Client: What surface does my minibinder cover on ribosomal RNA small subunit methyltransferase E from Selenomonadaceae?

Target: MRRLFYKGMLADTIEITGSDAHHLMHVMRAKAGQEVIVVDDAGQVGRMEMTAFREEAVTMQLKERLAANTESPLELVLAQCLLKADKMDYVVQKAVELGVTEIVPVKSHNCVVRYDAKKAAARQQRWQKIAEEAAKQCGRTALTEVTSIVDLSALLKDFSGEDTEIVFCYENEADYTVKSCLQSAKGKRLVLLIGPEGGFTLDEAAAVQAAGGRAVTLGPRILRAETAAVAAITVAQYENGDLGA

Starting binder: SLAAAEARNAKRYVRKKAMKLKRAVKRGEPIDADAVMREVRRVLDSFRPGLTRESRDAYLREIERVLAQ

Here is the predicted structure of the unmutated complex.
């Protein structure tokens, strides 16, 4: 059954508009009486019946509230330094599938891609759409937000605080394992900072550590950035989230 | 159960809202505190079967603290 995210709160009657309405009406050719699963802004889930159609809108009636909740108890932020287009899209999609709470694209010194303000906004919108489609496909009950692109100093300022652990995978760190770091951070919000293809500069690594961030190794082999992202998320959800028993 | 799911969803909603407000405060963005409190109260009341009054009041106080910064 198709899942939709509704901007608002579930009610006995709601109206779906925009691209989801277009898809239902023109791609799926939905008819009155057919049902969909709708997730609202607060994560409430309802089985909804489509009852009326008009240009650019589908009216739905609540049939049943559902006890669905697929969200990890770990609050996990992926801070992903910009990657080349296809790799960034892949990381966004897989991060959502693995239960990431929020994705923060980060521009850093060694990023190959550069975006002016207009292209940056267009890329954020693209990634948000990928995140939404991934959430629908894998059955999330919360939409993963992809923020605007921030620089590294803004990231560190935004996530300062004693309830948050910033962890970054750093090639010059040989000894402090991601496992040890995750075990020491039980109960905290995690920010996983993953570098671009070219890694972090010495000045950047120093700045992250000065802000309280923890440099960790993901083992003895050099991982591609998109591999490091998926691996770091997976082990975080295993140790502190919902992938472990 | 629906009640257990609602309790978890309410907690997640409040944590997400609080974090976004904290960032807005740090950035100096204008915030209509009364509108925020009305929205949060309305959303939390939609969880009432699964959310205790004590938890609801604690969540409202948490949001108030963030807005007072």
């Amino acid at each position: 059954m198709r899942r939709l995210f509704y901007k608002g709160m579930l009610a006995d009657t709601i109206e779906i508009t925009g691209s989801d309405a277009h898809h239902l009406m023109h791609v799926m050719r939905a008819k009155a009486g057919q049902e969909v699963i709708v997730v609202d802004d607060a994560g409430q889930v309802g089985r909804m019946e489509m009852t009326a159609f008009r240009e650019e809108a589908v009216t739905m009636q609540l049939k049943e509230r559902l006890a669905a909740n697929t969200e990890s108890p770990l609050e996990l932020v992926l801070a992903q330094c910009l990657l080349k287009a296809d790799k960034m899209d892949y990381v966004v999609q897989k991060a959502v599938e693995l239960g990431v709470t929020e994705i923060v694209p980060v521009k850093s010194h060694n990023c190959v891609v550069r975006y002016d303000a207009k292209k940056a906004a267009a890329r954020q919108q693209r990634w948000q759409k990928i995140a939404e489609e991934a959430a629908k496909q894998c059955g999330r009950t919360a939409l993963t937000e992809v923020t605007s692109i921030v620089d590294l100093s803004a990231l560190l300022k935004d996530f300062s605080g004693e309830d948050t652990e910033i962890v970054f995978c750093y090639e010059n760190e040989a000894d402090y394992t991601v496992k040890s770091c995750l075990q020491s951070a039980k109960g905290k919000r995690l920010v996983l900072l993953i570098g671009p293809e070219g890694g972090f500069t010495l000045d950047e690594a120093a700045a992250v550590q000065a802000a309280g961030g923890r440099a960790v190794t993901l083992g003895p082999r050099i991982l591609r950035a998109e591999t490091a992202a998926v691996a770091a998320i997976t082990v975080a959800q295993y140790e502190n989230g919902d992938l472990g028993a | 159960s629906l009640a257990a799911a609602e309790a978890r969803n309410a907690k997640r909603y409040v944590r997400k809202k609080a974090m976004k407000l904290k960032r807005a405060v740090k950035r100096g963005e204008p915030i209509d505190a009364d509108a925020v409190m009305r929205e949060v109260r309305r959303v939390l009341d939609s969880f009432r079967p699964g959310l205790t009054r004590e938890s609801r009041d604690a969540y409202l106080r948490e949001i108030e603290r963030v807005l007072a910064q």

Consultant: Its first helix runs from the target's loop around A67, across acidic E75, E102 and E145, to D158. Its second helix and following loop lie by target M9 and Q44. All structures and effects of swaps here are computed, not measured.

Client: Binder L2 rests on target R65 and A67; R12 touches E71 and hydrogen-bonds to the S72 backbone. Would I regret ordering L2E/R12H?

Consultant: Probably; predicted binding is far worse. The R65 and S72 contacts disappear, though either swap could be responsible.

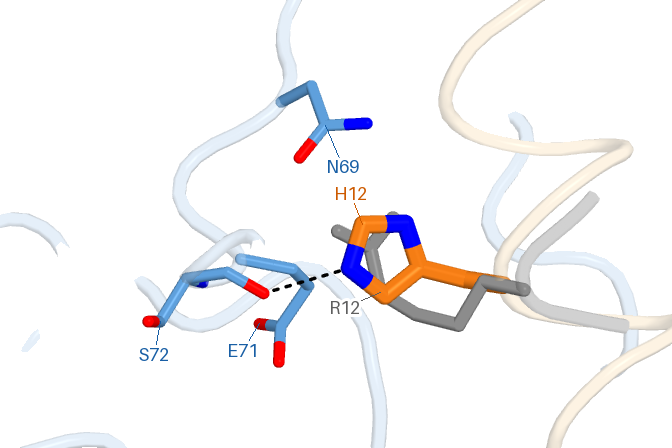
R12H near target N69, E71 and S72, with the old side chain gray, the new orange and target residues blue. These views use one predicted model apiece and draw its polar contacts as dashes; the text goes by what most predictions agree on, which may be fewer bonds.

Client: M19 lies against target F159 and R189, and V43 against M9. Would you expect M19D/V43Y to destabilise the complex?

Consultant: Yes, it is likely destabilised. Y43 hydrogen-bonds to target D41 and D19 pairs with R189, but D19 also approaches E75. Repulsion and lost nonpolar packing may outweigh the gains.

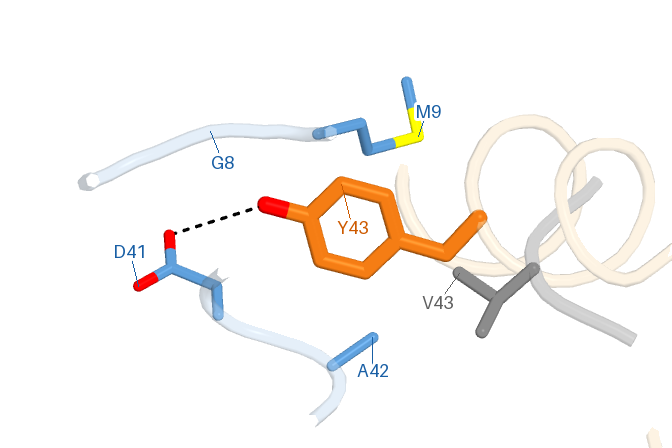
V43Y near target M9, D41 and A42.

Client: K22 grazes target D163, and R42 grazes M9. Is K22I/R42Q an upgrade or a downgrade?

Consultant: A predicted sideways move. Neither new residue keeps a steady contact, and there was apparently little to lose.

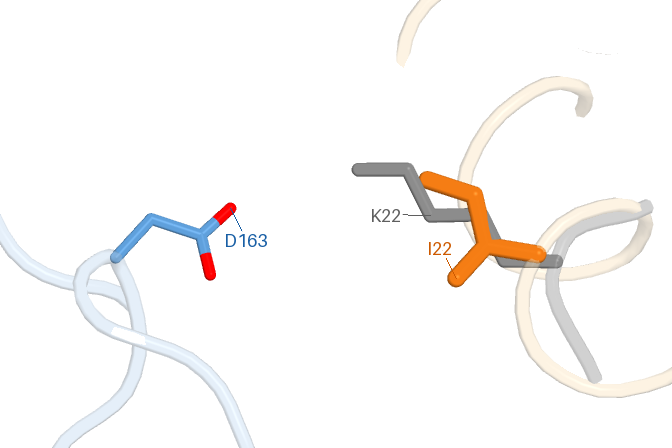
K22I near target D163.

Client: A5 sits on target A67, and R27 forms a salt bridge with D158. Is A5V/R27M likely to hurt the interaction?

Consultant: Yes, likely badly. No reliable bound arrangement emerges. Methionine cannot form that salt bridge, a possible cause, but the swaps aren't separated.

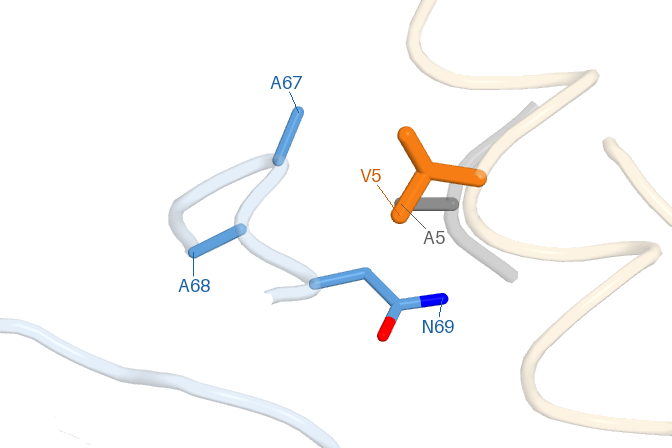
A5V near target A67, A68 and N69.

Client: Is A5V/K16R expected to enhance or reduce affinity? A5 touches target A67, while K16 only brushes L143.

Consultant: Expected to enhance it, so this becomes the incumbent, the best so far. V5 stays on A67, while R16 meets target T101 and bridges E75, E102 and E145. Arginine's broad, positive tip plausibly suits that acidic cluster. Valine's presence here also points to R27M behind the previous loss.

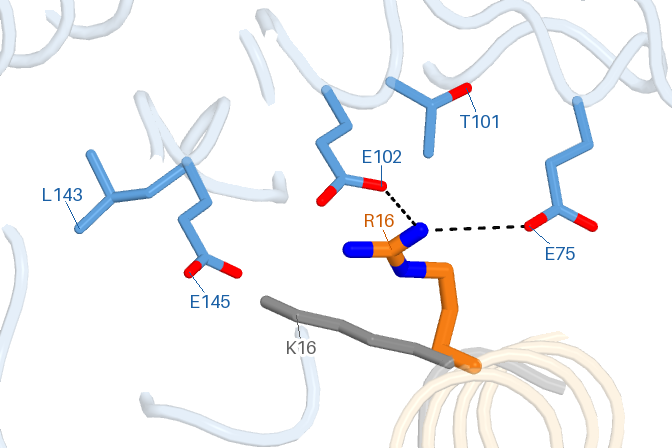
K16R near target E75, T101, E102 and E145.

Client: K20 pairs with target E145, and F47 lies on A42 and Q44. Would I regret adding K20E/F47Y?

Consultant: Probably; modelled binding weakens. E20 has no steady partner, and Y47 trades Q44 for a hydrogen bond to the A42 backbone. An acid facing target glutamates is suspect, though tyrosine may contribute.

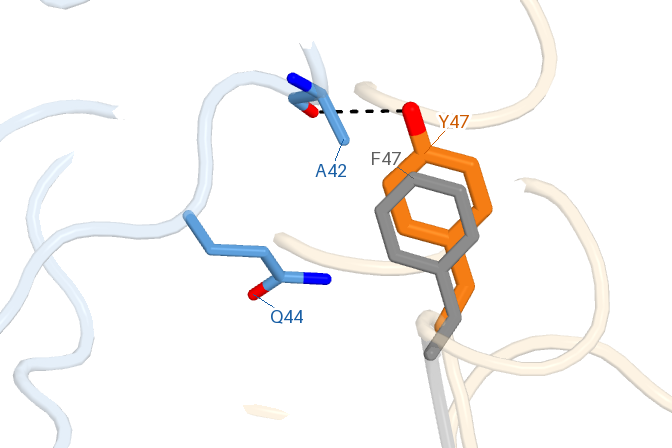
F47Y near target A42 and Q44.

Client: N9 hydrogen-bonds to target N69 and the G43 backbone. Would N9T destabilise the complex?

Consultant: No, it is likely stabilised, making this the incumbent. T9 keeps the N69 bond and packs against G43, while binder V5 gains target A68 and Y13 gains A42. The shorter side chain may let the helix settle closer.

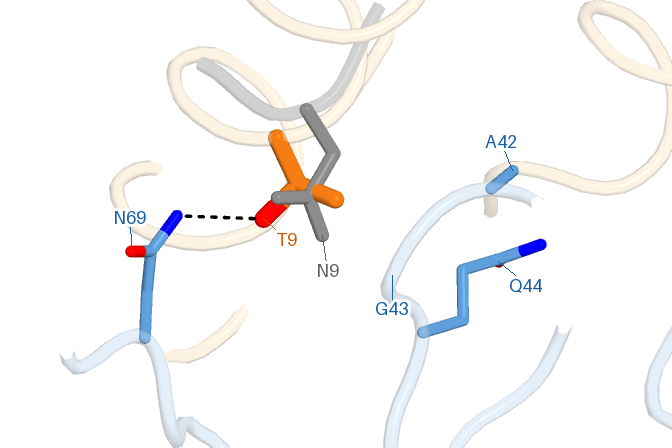
N9T near target G43 and N69.

Client: L2 touches target R65 and A67, and R27 pairs with D158. Upgrade or downgrade for L2I/R27K?

Consultant: A predicted downgrade. I2 keeps only A67, and K27 hardly reaches D158. Both variants replacing R27 lose ground, suggesting arginine's reach matters, though neither changes it alone.

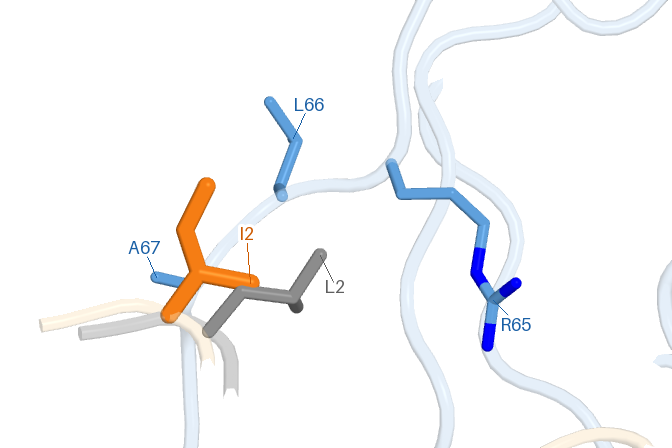
L2I near target R65, L66 and A67.

Client: R16 bridges target E75 and E102 and touches T101; K26 hydrogen-bonds to S160 and the D158 backbone. Is R16Y/K26I likely to hurt?

Consultant: No, it should help, and it becomes the incumbent. Y16 lies on target T101 and E102, hydrogen-bonding to E102 and E145, while binder R15 takes up E75. I26 packs against target K157 and D158. Both may fit more snugly than the flexible, charged residues did; the credit can't be divided.

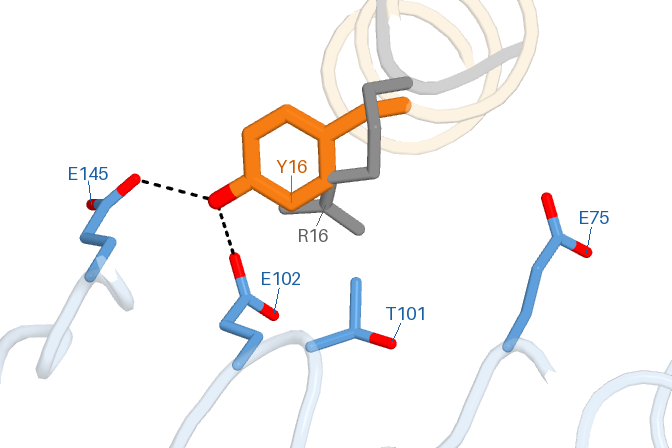
R16Y near target E75, T101, E102 and E145.

Client: L2 now touches only target A67. Does L2V enhance or reduce affinity?

Consultant: Neither, by prediction, so leucine stays. Valine still reaches A67, which seems sufficient.

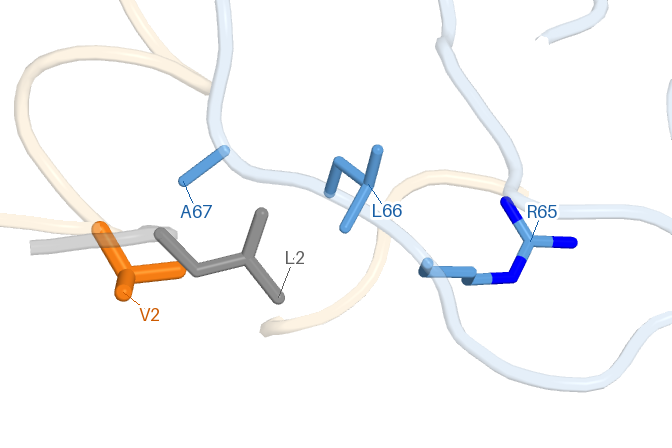
L2V near target R65, L66 and A67.

Client: K20 bridges target E102 and E145. Would I regret K20L?

Consultant: Not really; predicted binding is about unchanged. Leucine merely skims E102, so those bridges look dispensable. Any harm from K20E probably came from adding negative charge.

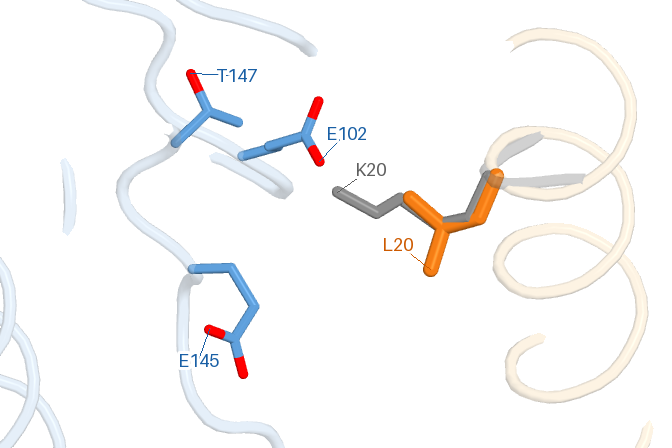
K20L near target E102, E145 and T147.

Client: R42 has no steady target partner. Would R42Q alone destabilise the complex?

Consultant: No, stability likely stays the same. Glutamine finds no partner either, as suits a peripheral position.

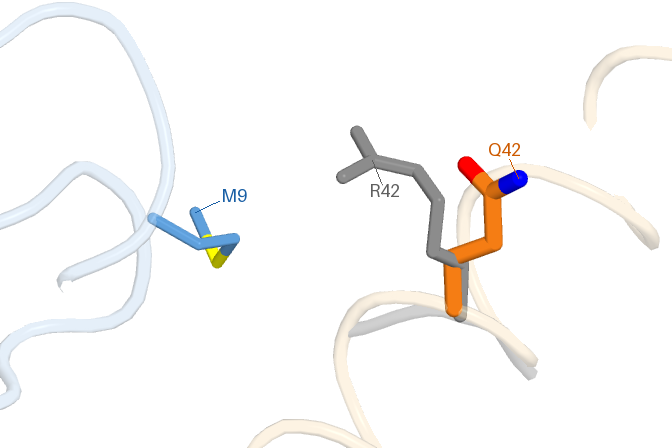
R42Q near target M9.

Client: R12 packs and pairs with target E71, but sits near positive R140. Is R12M an upgrade or a downgrade?

Consultant: Neither, in the predictions. M12 retains the packing, and binder R8 gains hydrogen bonds to target N69 and the E71 backbone. Losing an attraction and a repulsion together may even out.

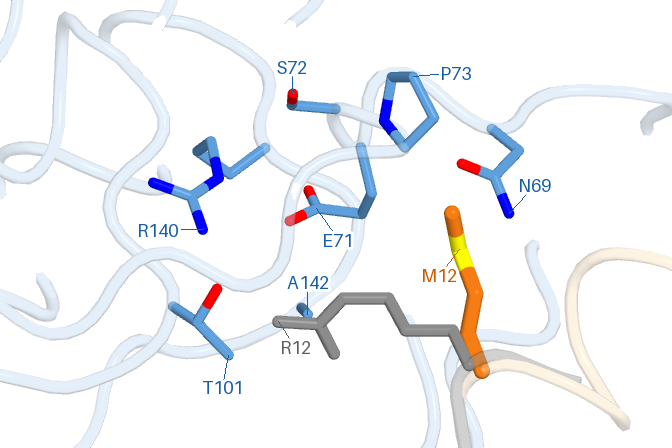
R12M near target E71 and R140.

Client: R8 leans on target N69, and Y13 on A42. Is R8D/Y13P likely to hurt?

Consultant: Yes, the predicted loss is large. D8 hydrogen-bonds to N69 and P13 still touches A42, but binder T9 loses its N69 bond. Proline may distort the helix, although aspartate could share the blame.

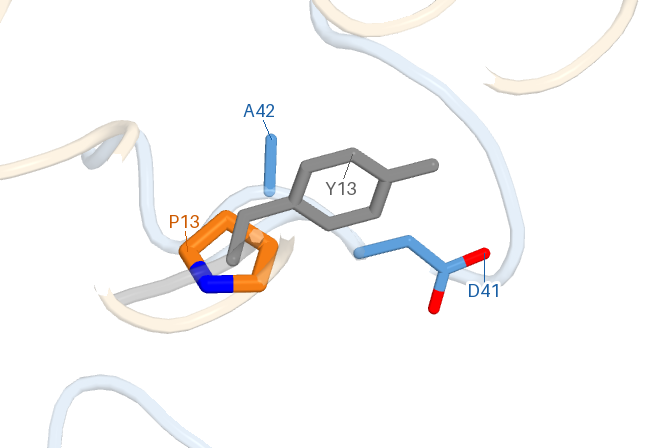
Y13P near target D41 and A42.

Client: L2 contacts target A67, and R8 contacts N69. Should L2A/R8V enhance or reduce affinity?

Consultant: It is expected to do neither. Both contacts fade, suggesting neither is essential. Binder T9 loses its N69 bond here too, so that alone hardly explains the previous drop.

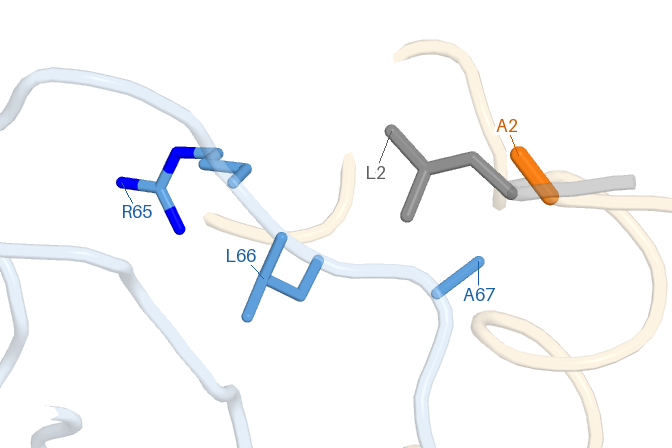
L2A near target R65, L66 and A67.

Client: V5 covers target A67 and A68, and R48 touches R65. Would I regret V5A/R48K?

Consultant: Not really; modelled binding holds about level. A5 keeps only A67, and K48 stays on R65. That hints that K16R supplied most of the earlier gain with A5V.

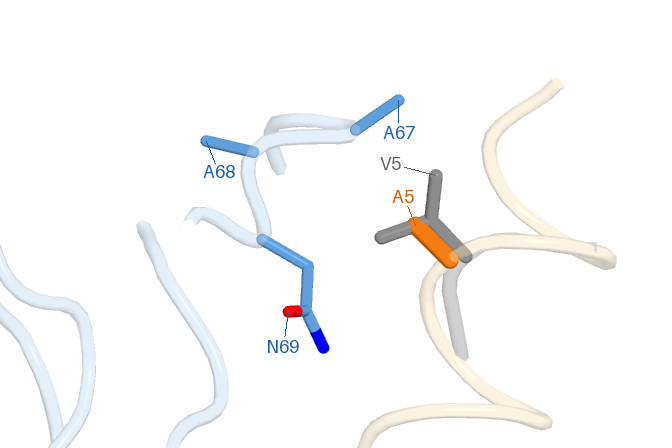
V5A near target A67, A68 and N69.

Client: Which design comes out best?

Consultant: The incumbent, carrying A5V/N9T/K16Y/K26I. It has a confidently modelled interface and is predicted to bind far better than the start.

Final binder: SLAAVEARTAKRYVRYKAMKLKRAVIRGEPIDADAVMREVRRVLDSFRPGLTRESRDAYLREIERVLAQ

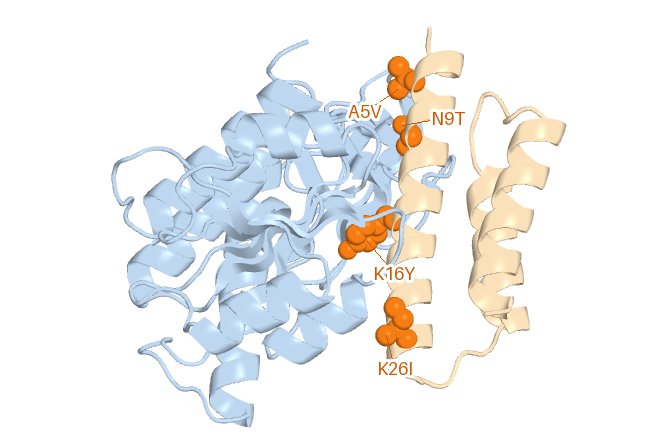
The final complex, with the target pale blue, the binder pale orange and side chains differing from the start as orange spheres.

Client: What does this target want from a binder?

Consultant: The predictions favor an unbroken first helix with compact threonine at 9, against target G43 and N69, and tyrosine at 16, packing and hydrogen-bonding around T101, E102 and E145. They favor keeping arginine at 27 for target D158, with isoleucine beside it at 26. Evidence for 16, 26 and 27 comes from paired swaps.

Binder M19 supplies nonpolar packing, R15 and R23 pair with target E75 and E102, and V43 and F47 cover target M9, A42 and Q44, though none is varied alone. Binder positions 2, 5, 8, 12, 20, 22, 42 and 48 tolerate certain substitutions without gain.

The predictions argue against proline within the helix, replacing R27, and adding acids along the binding face, especially at 19 or 20 opposite the target's glutamates.